# Antibody substitutions against a MucR family regulator

The target is a MucR family transcriptional regulator from Rhodobacterales: MSGTGAGDGSGRGLRPRPAVPVETSVTPDYIICLETGRKLVLLRRHLRERLNLTPEEYRRKWGLPPEYPMAAPNYARKRAQIYP

Starting antibody Fv, numbered sequentially along each chain: VH: EVQLQQSGAELVRPGASVKLSCTASGFTFTRSVIHWVKQRPEQGLEWIGRIIPLMDEIRYAPKFQDKATITADTSSNTAYLQLSSLTSEDTAVYYCTRGNITSPLGVDYWGQGTTLTVSS VL: DIQMTQTTSSLSASLGDRVTISCRASQDVSDYLNWYQQKPDGTVKLLIYYIDRLFSGVPSRFSGSGSGTDYSLTISNLEQEDIATYFCQQLGSYPYTFGGGTKVEIK

Structure prediction before any mutation:
Amino acid sequence: MSGTGAGDGSGRGLRPRPAVPVETSVTPDYIICLETGRKLVLLRRHLRERLNLTPEEYRRKWGLPPEYPMAAPNYARKRAQIYP
Amino acid sequence: EVQLQQSGAELVRPGASVKLSCTASGFTFTRSVIHWVKQRPEQGLEWIGRIIPLMDEIRYAPKFQDKATITADTSSNTAYLQLSSLTSEDTAVYYCTRGNITSPLGVDYWGQGTTLTVSS
Amino acid sequence: DIQMTQTTSSLSASLGDRVTISCRASQDVSDYLNWYQQKPDGTVKLLIYYIDRLFSGVPSRFSGSGSGTDYSLTISNLEQEDIATYFCQQLGSYPYTFGGGTKVEIK
């Protein structure tokens, strides 16, 4: 973890610098993990297995909206068509 | 800039259906979260549901699951709210609002509202 | 459903006053708490998001605070243009419920 954010332990909840800008971390075919920089189809699995984070913890850590996806959008749409 | 232009006022009879529209400009529609909100004078604001066009994902508040149908047309950057089996309880102002799947703002821009009056 | 309660439905204050509007959630909302201003003509604008973050273009006299279940919006120096109804909204859990609103008038 890099300490380039203003996180000094003062209780302000400042975040380390993300691996990529948040607004570019979601594409139709993949999501880039802000912690690790990995391109993933299944972010939820990565968070649990590699980082021991829940989606809620991850969203809070990075100041993400509740709608921030945990799987690549194209994968999510394809799955919804199969399992409405 | 960011705009959400809603369709004009509607006067309809009980039992009918109505389809309200919300046309977006000034932002990437598919990456948006489009919410619908109902306001009655004495009841305040009620969240109806939202659609995320990029993921074709729709959620409704339980109260509205049998009343409302939310859709979107990405070719026209327009979201729709259809209300069925109208009663006097559906008389309200309806707002569309915008969020973004990567922005912590939640709901940041509101349309101007559409007044729906259900009258015999 | 998370119930959002604004116990004060209406208040009157003088120009220049410090006004505080309260909002209580029935359970934790995971910091997803917004404040909106609705003008008498029906226009709605975001003021504060994520409890205490000022939205772009909003005057600095507006501020938000709170944690857990108790939240406040403060107007540090009430101006004529602040005549409006103020709503809180939680976005931590579906459905994304609103408080009942607090109408601010100038006496």
């Amino acid at each position: 973890m890099s300490g380039t954010g203003a996180g000094d332990g003062s209780g302000r909840g400042l975040r380390p610098r993300p691996a990529v800008p948040v607004e570019t971390s979601v594409t139709p075919d993949y999501i880039i993990c802000l912690e690790t920089g990995r391109k993933l189809v299944l972010l939820r699995r990565h968070l649990r297995e590699r980082l021991n984070l829940t989606p809620e913890e991850y969203r809070r850590k990075w100041g993400l909206p509740p709608e921030y996806p945990m799987a690549a959008p194209n994968y999510a749409r394809k799955r919804a068509q199969i399992y409405p | 800039e960011v705009q959400l232009q809603q369709s004009g006022a509607e006067l309809v009879r009980p039992g009918a259906s109505v389809k309200l529209s919300c046309t977006a400009s000034g932002f990437t529609f598919t990456r948006s979260v489009i919410h619908w909100v109902k306001q009655r004078p004495e009841q305040g604001l009620e969240w109806i549901g939202r659609i995320i066009p990029l993921m074709d994902e729709i959620r409704y508040a339980p109260k509205f699951q049998d009343k409302a149908t939310i859709t979107a047309d990405t070719s026209s950057n327009t979201a729709y709210l259809q209300l069925s089996s109208l009663t006097s309880e559906d008389t309200a102002v309806y707002y569309c609002t915008r969020g973004n799947i990567t922005s912590p703002l939640g709901v940041d821009y509101w349309g101007q509202g559409t007044t729906l009056t259900v009258s015999s | 459903d998370i119930q959002m309660t604004q116990t004060t439905s209406s208040l009157s204050a003088s120009l220049g006053d410090r006004v505080t509007i309260s909002c209580r959630a029935s359970q934790d909302v995971s910091d997803y708490l917004n404040w909106y201003q609705q003008k008498p003509d029906g226009t709605v604008k975001l003021l504060i998001y994520y409890i205490d973050r000022l939205f772009s273009g909003v005057p600095s006299r507006f501020s938000g605070s709170g944690s857990g279940t108790d939240y406040s919006l403060t107007i540090s120096n009430l101006e004529q243009e602040d005549i409006a109804t103020y709503f809180c909204q939680q976005l931590g859990s579906y459905p994304y419920t609103f408080g009942g609103g607090t109408k601010v008038e100038i006496k």

All structures and outcomes here are computed predictions, unconfirmed by experiment.

## Heavy and light loops around the target's L64–P69 stretch

Problem: Is the mutant with heavy R31->N, I52->N and M55->K predicted to bind more tightly or more loosely than the starting design?

Solution: Far more loosely, with no reliable pose. Originally, heavy R31 in CDR-H1 hydrogen-bonds to the backbone of target E23 and V26. In CDR-H2, I52 rests against target E67 and M55 against target P69 and P73. Shortening the arginine and making both hydrophobic residues polar may undo these contacts.

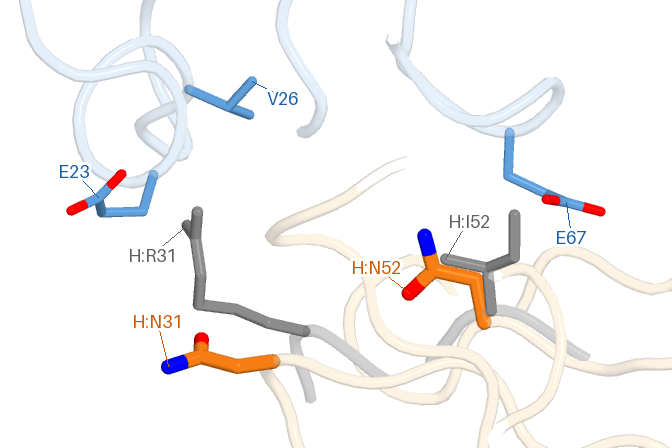
Heavy R31->N and I52->N laid onto the earlier pose near target E23, V26 and E67, with old side chains gray, new ones orange and target residues blue. The close-ups each come from a single predicted structure, whose polar contacts are dashed; the text follows the consensus of the predictions, so the two can differ.

Problem: Are heavy R50->T, light Y32->K and light Y50->P tolerated without loss of predicted affinity?

Solution: No, it falls. Light K32 in CDR-L1 keeps the hydrogen bond to target L64's backbone but loses the tyrosine's packing on target P65 and P66, probably because prolines suit a flat ring. Light S30 also loses its hydrogen bond to target E56. Both position 50 residues had only marginal contacts.

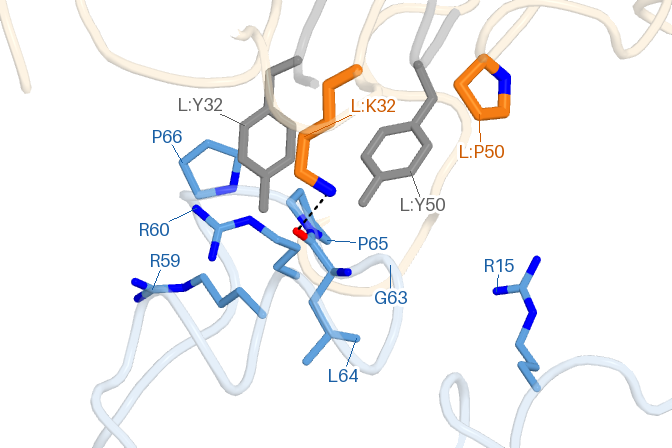
Light Y32->K and Y50->P near target R60 and G63–P66.

Problem: Are heavy D56->G and L105->S harmful or helpful to the modelled complex?

Solution: Helpful, and this mutant becomes the current lead. Heavy D56 in CDR-H2 lay against target R77, which glycine only grazes, while CDR-H3 position 105 makes no lasting contact either way. The gain may be indirect: heavy R50 forms a salt bridge with target E67, light Y50 meets target G11, and light R53 no longer sits near the like-charged target R15.

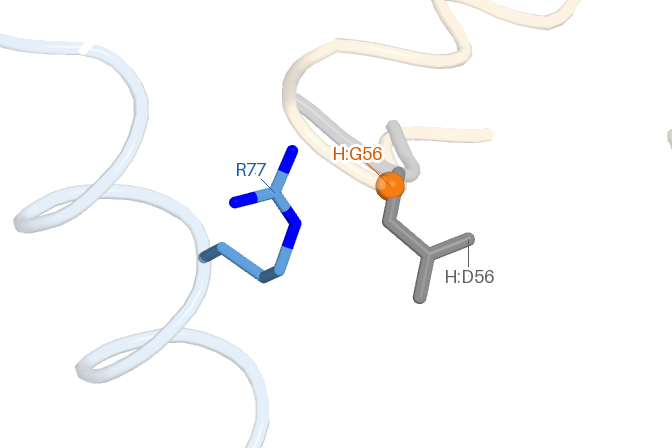
Heavy D56->G beside target R77.

Problem: Do heavy I52->Y, M55->D and N100->D tighten or loosen predicted binding relative to the current lead?

Solution: They tighten it, and all are carried forward. Heavy Y52 trades isoleucine's contact with target E67 for target P73, a good partner for an aromatic ring. Heavy D55 keeps P73 but gives up target P69, and position 100 in CDR-H3 still only brushes target P65. Light L91 and Y94 gain packing on target P66 and E67, respectively. No single substitution can be credited.

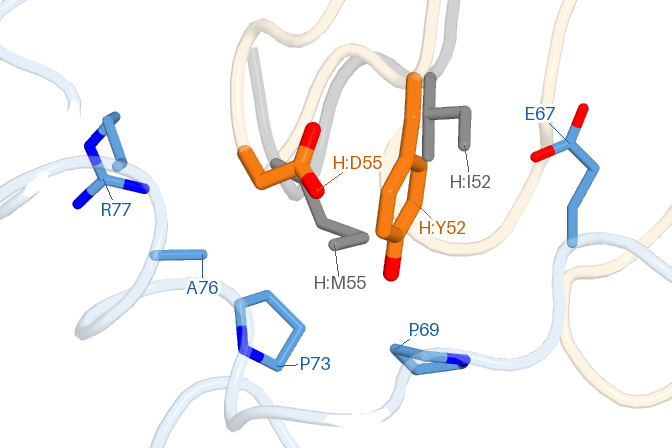
Heavy I52->Y and M55->D near target E67, P69 and P73.

## CDR-L2, CDR-H2 and the target's arginines

Problem: Can the current lead take heavy I34->Y, heavy S103->G and light Y50->A without losing predicted affinity?

Solution: Yes, it even improves, making this the new lead. Light Y50 in CDR-L2 packed against target G11 and R12 and hydrogen-bonded to R12's backbone, whereas alanine makes no stable contact. Light D31 loses a salt bridge to R12. Light R53 loses a hydrogen bond to G11's backbone but also escapes R12's positive charge, which may help. Heavy 34 stays off the target and heavy 103 only skims target P65, so the contacts explain little of the gain.

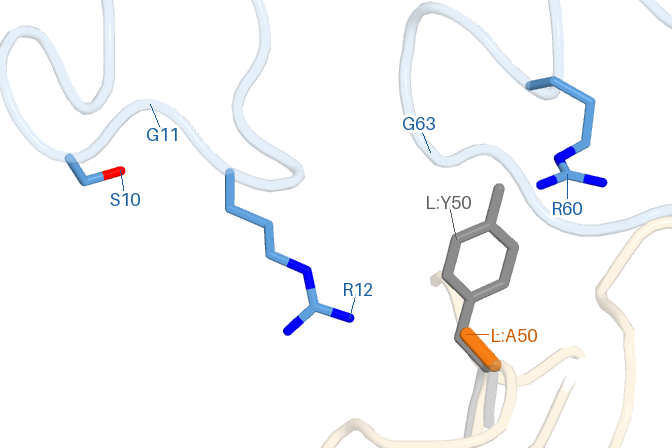
Light Y50->A near target S10, G11 and R12.

Problem: Do heavy R50->Y, heavy L54->S and light D52->S harm or help the predicted complex?

Solution: They harm it greatly. Heavy Y50 still lies against target E67 but cannot pair with its charge, and light S52 drops the aspartate's salt bridge to target R12. Heavy S54 keeps target P73 and the backbone hydrogen bond to target R77, but loses target P28. Light Y94 also lets go of E67. The lost charge pairs probably contribute.

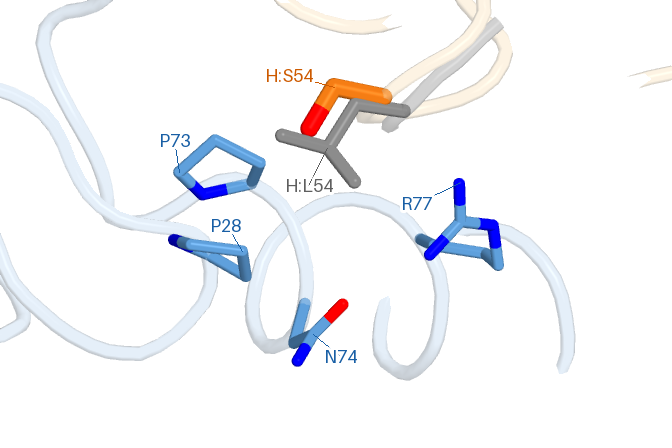
Heavy L54->S near target P28, P73 and R77.

## CDR-H3 and its neighbors

Problem: Is binding expected to be tighter or looser with heavy R50->G, heavy T102->I and light Y96->F?

Solution: Much looser, and no dependable pose emerges. Glycine removes heavy R50's salt bridge to target E67, and phenylalanine lacks the hydroxyl with which light Y96, in CDR-L3, can hydrogen-bond to that glutamate. Heavy T102 nestles among target V22, E23, V26 and Y68, where isoleucine may fit poorly.

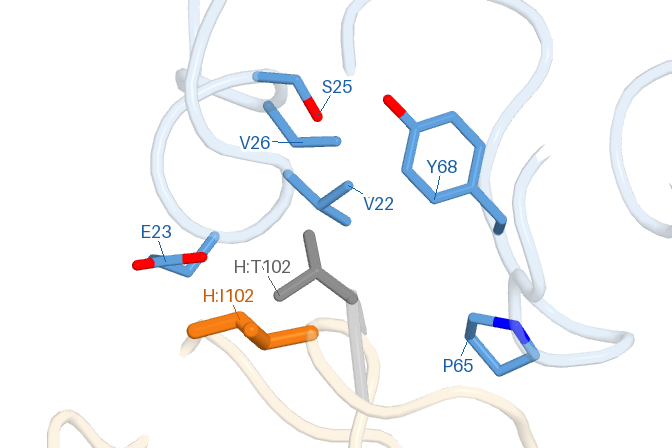
Heavy T102->I laid onto the earlier pose among target V22, E23, V26 and Y68.

Problem: Does predicted affinity withstand heavy L54->D, D55->E and T102->P?

Solution: No, it drops sharply, and the placement becomes uncertain. Aspartate puts a charge where heavy L54 covered target P28 and P73, and glutamate lengthens the neighboring side chain at P73. Proline may distort CDR-H3 where T102 met the target. Any of these could be responsible.

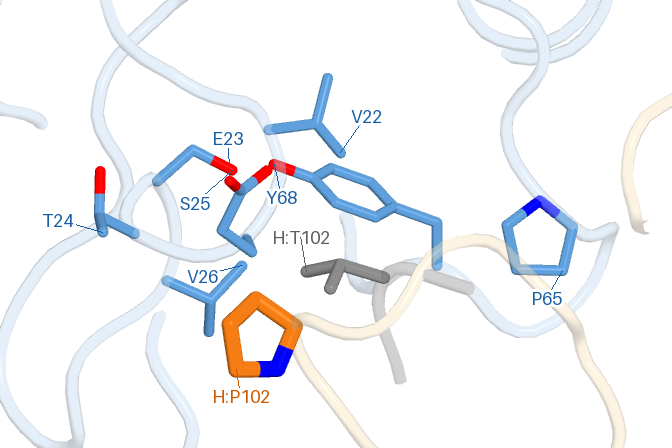
Heavy T102->P near target V22–V26 and Y68.

Problem: Is the combination of heavy L54->S, heavy G103->W and light D31->G harmful or helpful in the model?

Solution: Harmful. Serine again loses target P28, suggesting that heavy 54 needs leucine's hydrophobic reach. Light G31 in CDR-L1 gives up the salt bridge to target R60. Despite its bulk, heavy W103 has no more than glycine's faint contact with target P65.

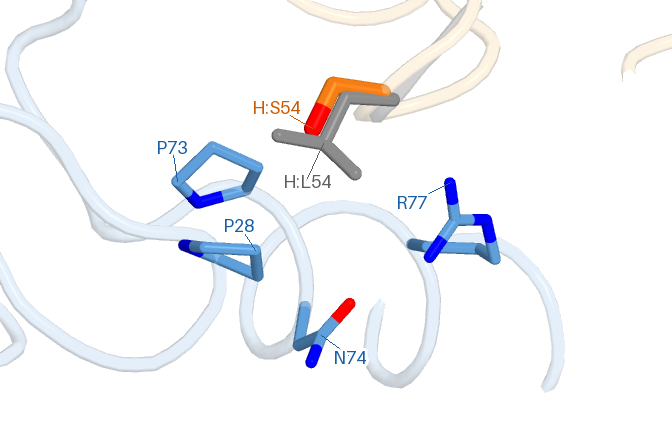
Heavy L54->S beside target P28, P73, N74 and R77.

Problem: Should heavy V33->I, heavy T102->K and light D52->G make modelled binding tighter or looser?

Solution: Far looser, with no trustworthy pose. Isoleucine adds bulk where heavy V33, in CDR-H1, touches target E67, and glycine removes light D52's pairing with target R12. A long, charged lysine may not suit threonine's partly hydrophobic niche, even with target E23 nearby.

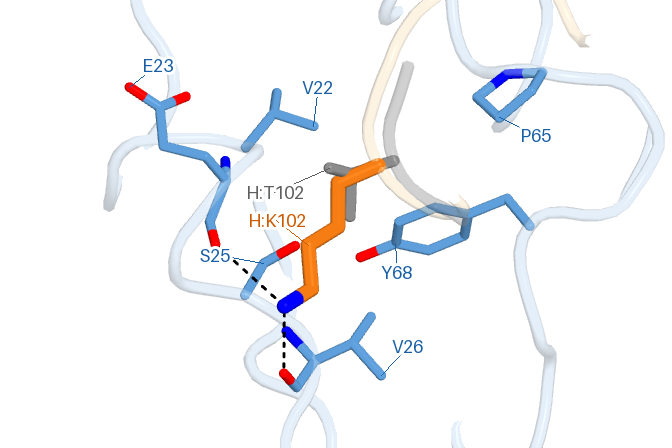
Heavy T102->K near target V22, E23, V26 and Y68.

Problem: Are heavy Y52->L, heavy T102->V and light L91->Y accepted at no cost to predicted affinity?

Solution: No, the cost is large. Heavy L52 leaves target P73 and only grazes target E67, while heavy R50 loses its salt bridge to E67 and heavy L54 loses target P28. Heavy V102, similar in shape to threonine, keeps the same packing partners, and light 91 remains marginal at target P66. The damage therefore seems to center on CDR-H2.

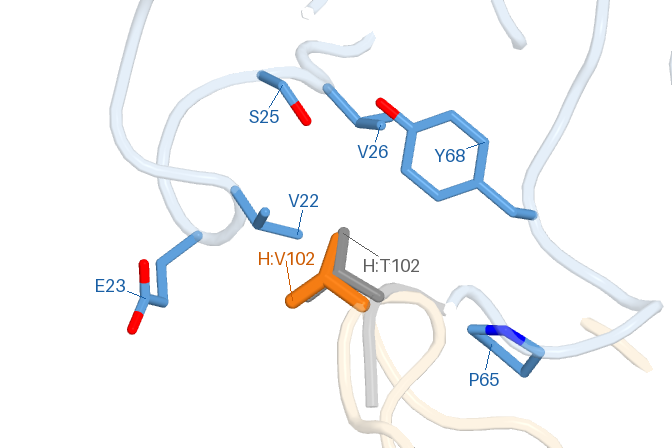
Heavy T102->V among target V22, E23, V26 and Y68.

Problem: Is the modelled complex hurt or helped by heavy R50->G, heavy T102->S and light D52->L?

Solution: Badly hurt, and the antibody finds no convincing placement. Neither heavy G50 nor light L52 can maintain the salt bridges to target E67 and R12. Serine keeps threonine's hydroxyl but lacks its methyl, which may weaken packing around target V22 and V26.

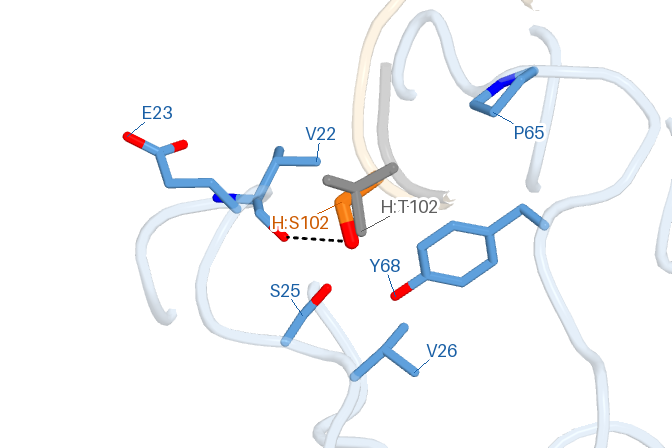
Heavy T102->S near target V22, V26 and Y68.

## Heavy position 55 and target P73

Problem: Does the mutant with heavy D55->V, heavy I101->L and light R53->E bind more tightly or more loosely in the prediction?

Solution: More loosely. Heavy V55 adds target A76 to its P73 contact, but heavy L101, branched differently from isoleucine, keeps target E67 and P69 while losing V26. Heavy T102 also loses target Y68. Light E53 removes the like-charge encounter with target R15, yet hardly reaches target R12, and light D52's salt bridge to R12 disappears.

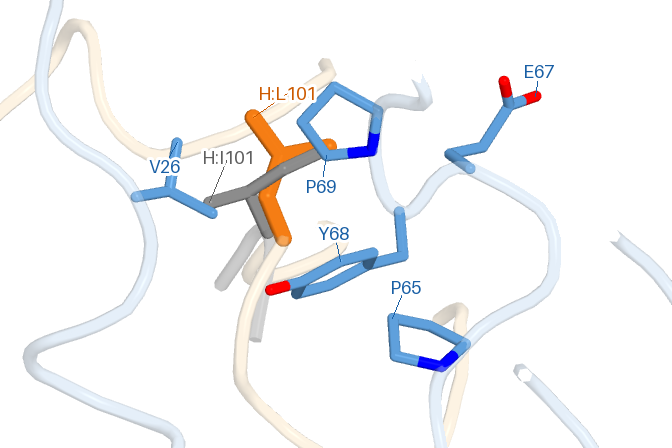
Heavy I101->L near target V26, E67 and P69.

Problem: Are heavy D55->W and light Y96->K tolerated, as judged by predicted affinity?

Solution: No, it falls steeply. Heavy W55 keeps target P73, reaches target V26 and makes a backbone hydrogen bond to target R77. However, heavy Y52 loses P73 and heavy I101 loses target E67 and P69, perhaps displaced by the bulk. Despite its opposite charge, light K96 scarcely meets E67, which tyrosine both hydrogen-bonded to and packed against.

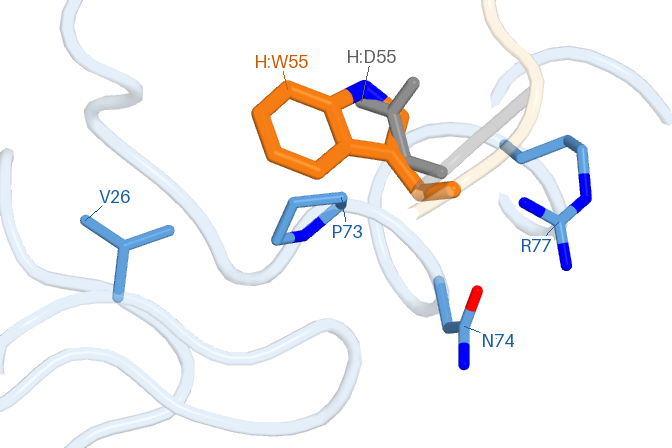
Heavy D55->W near target V26, P73 and R77, with the old binder laid onto the new pose.

Problem: Are heavy Y52->L, D55->S and G103->P predicted to be harmful or helpful?

Solution: Very harmful. Heavy S55 retains target P73, but heavy L52 has no stable contact, again suggesting that the tyrosine ring matters. Heavy P103 remains at the fringe of target P65 and may strain CDR-H3, since heavy I101 loses target E67 and heavy T102 loses target V26.

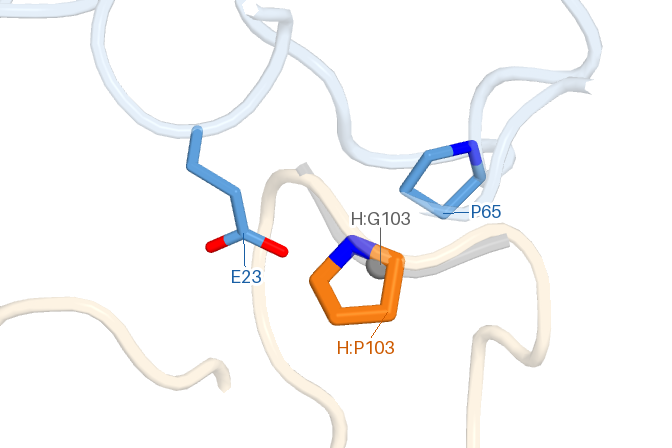
Heavy G103->P near target E23 and P65.

## The whole interface

The best design carries heavy I34->Y, I52->Y, M55->D, D56->G, N100->D, S103->G and L105->S, plus light Y50->A. It is predicted to bind far better than the starting design, with a confidently modelled interface.

Its sequence is: VH: EVQLQQSGAELVRPGASVKLSCTASGFTFTRSVYHWVKQRPEQGLEWIGRIYPLDGEIRYAPKFQDKATITADTSSNTAYLQLSSLTSEDTAVYYCTRGDITGPSGVDYWGQGTTLTVSS VL: DIQMTQTTSSLSASLGDRVTISCRASQDVSDYLNWYQQKPDGTVKLLIYAIDRLFSGVPSRFSGSGSGTDYSLTISNLEQEDIATYFCQQLGSYPYTFGGGTKVEIK

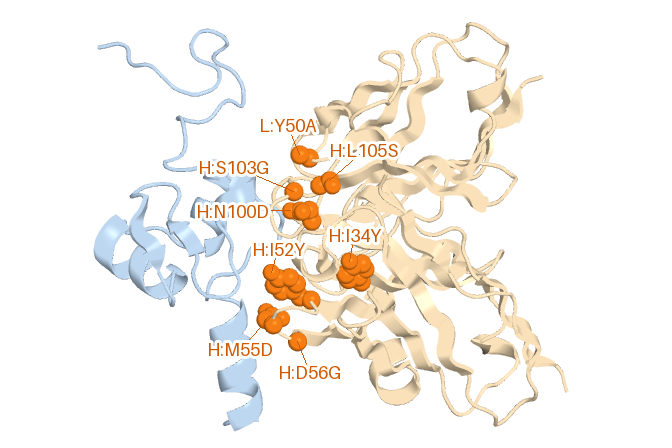
The final complex, with the target pale blue, the binder pale orange and side chains that differ from the start as orange spheres.

Because substitutions came in groups, each position's preference is an inference. The predictions favor surrounding target E67 with a positive charge at heavy R50, tyrosines at light 94 and 96, and packing from heavy V33 and I101. They favor rings and hydrophobic side chains on the target's prolines: light Y32 on P65 and P66, heavy Y52 on P73, and heavy L54 spanning P28 and P73.

Around target V22–V26, the favored arrangement is heavy R31 hydrogen-bonding to the backbone, with branched I101 and compact T102 packed alongside. Light D31 and D52 supply negative charges for target R60 and R12, and light S30 hydrogen-bonds to target E56. Small residues are accommodated at heavy 56, heavy 103 and light 50.

The predictions disfavor combinations that strip the salt bridges, replace the contacting tyrosines, make heavy 54 polar or change heavy T102. Extra contacts from a larger hydrophobic residue at heavy 55 do not compensate when the neighboring loops lose theirs.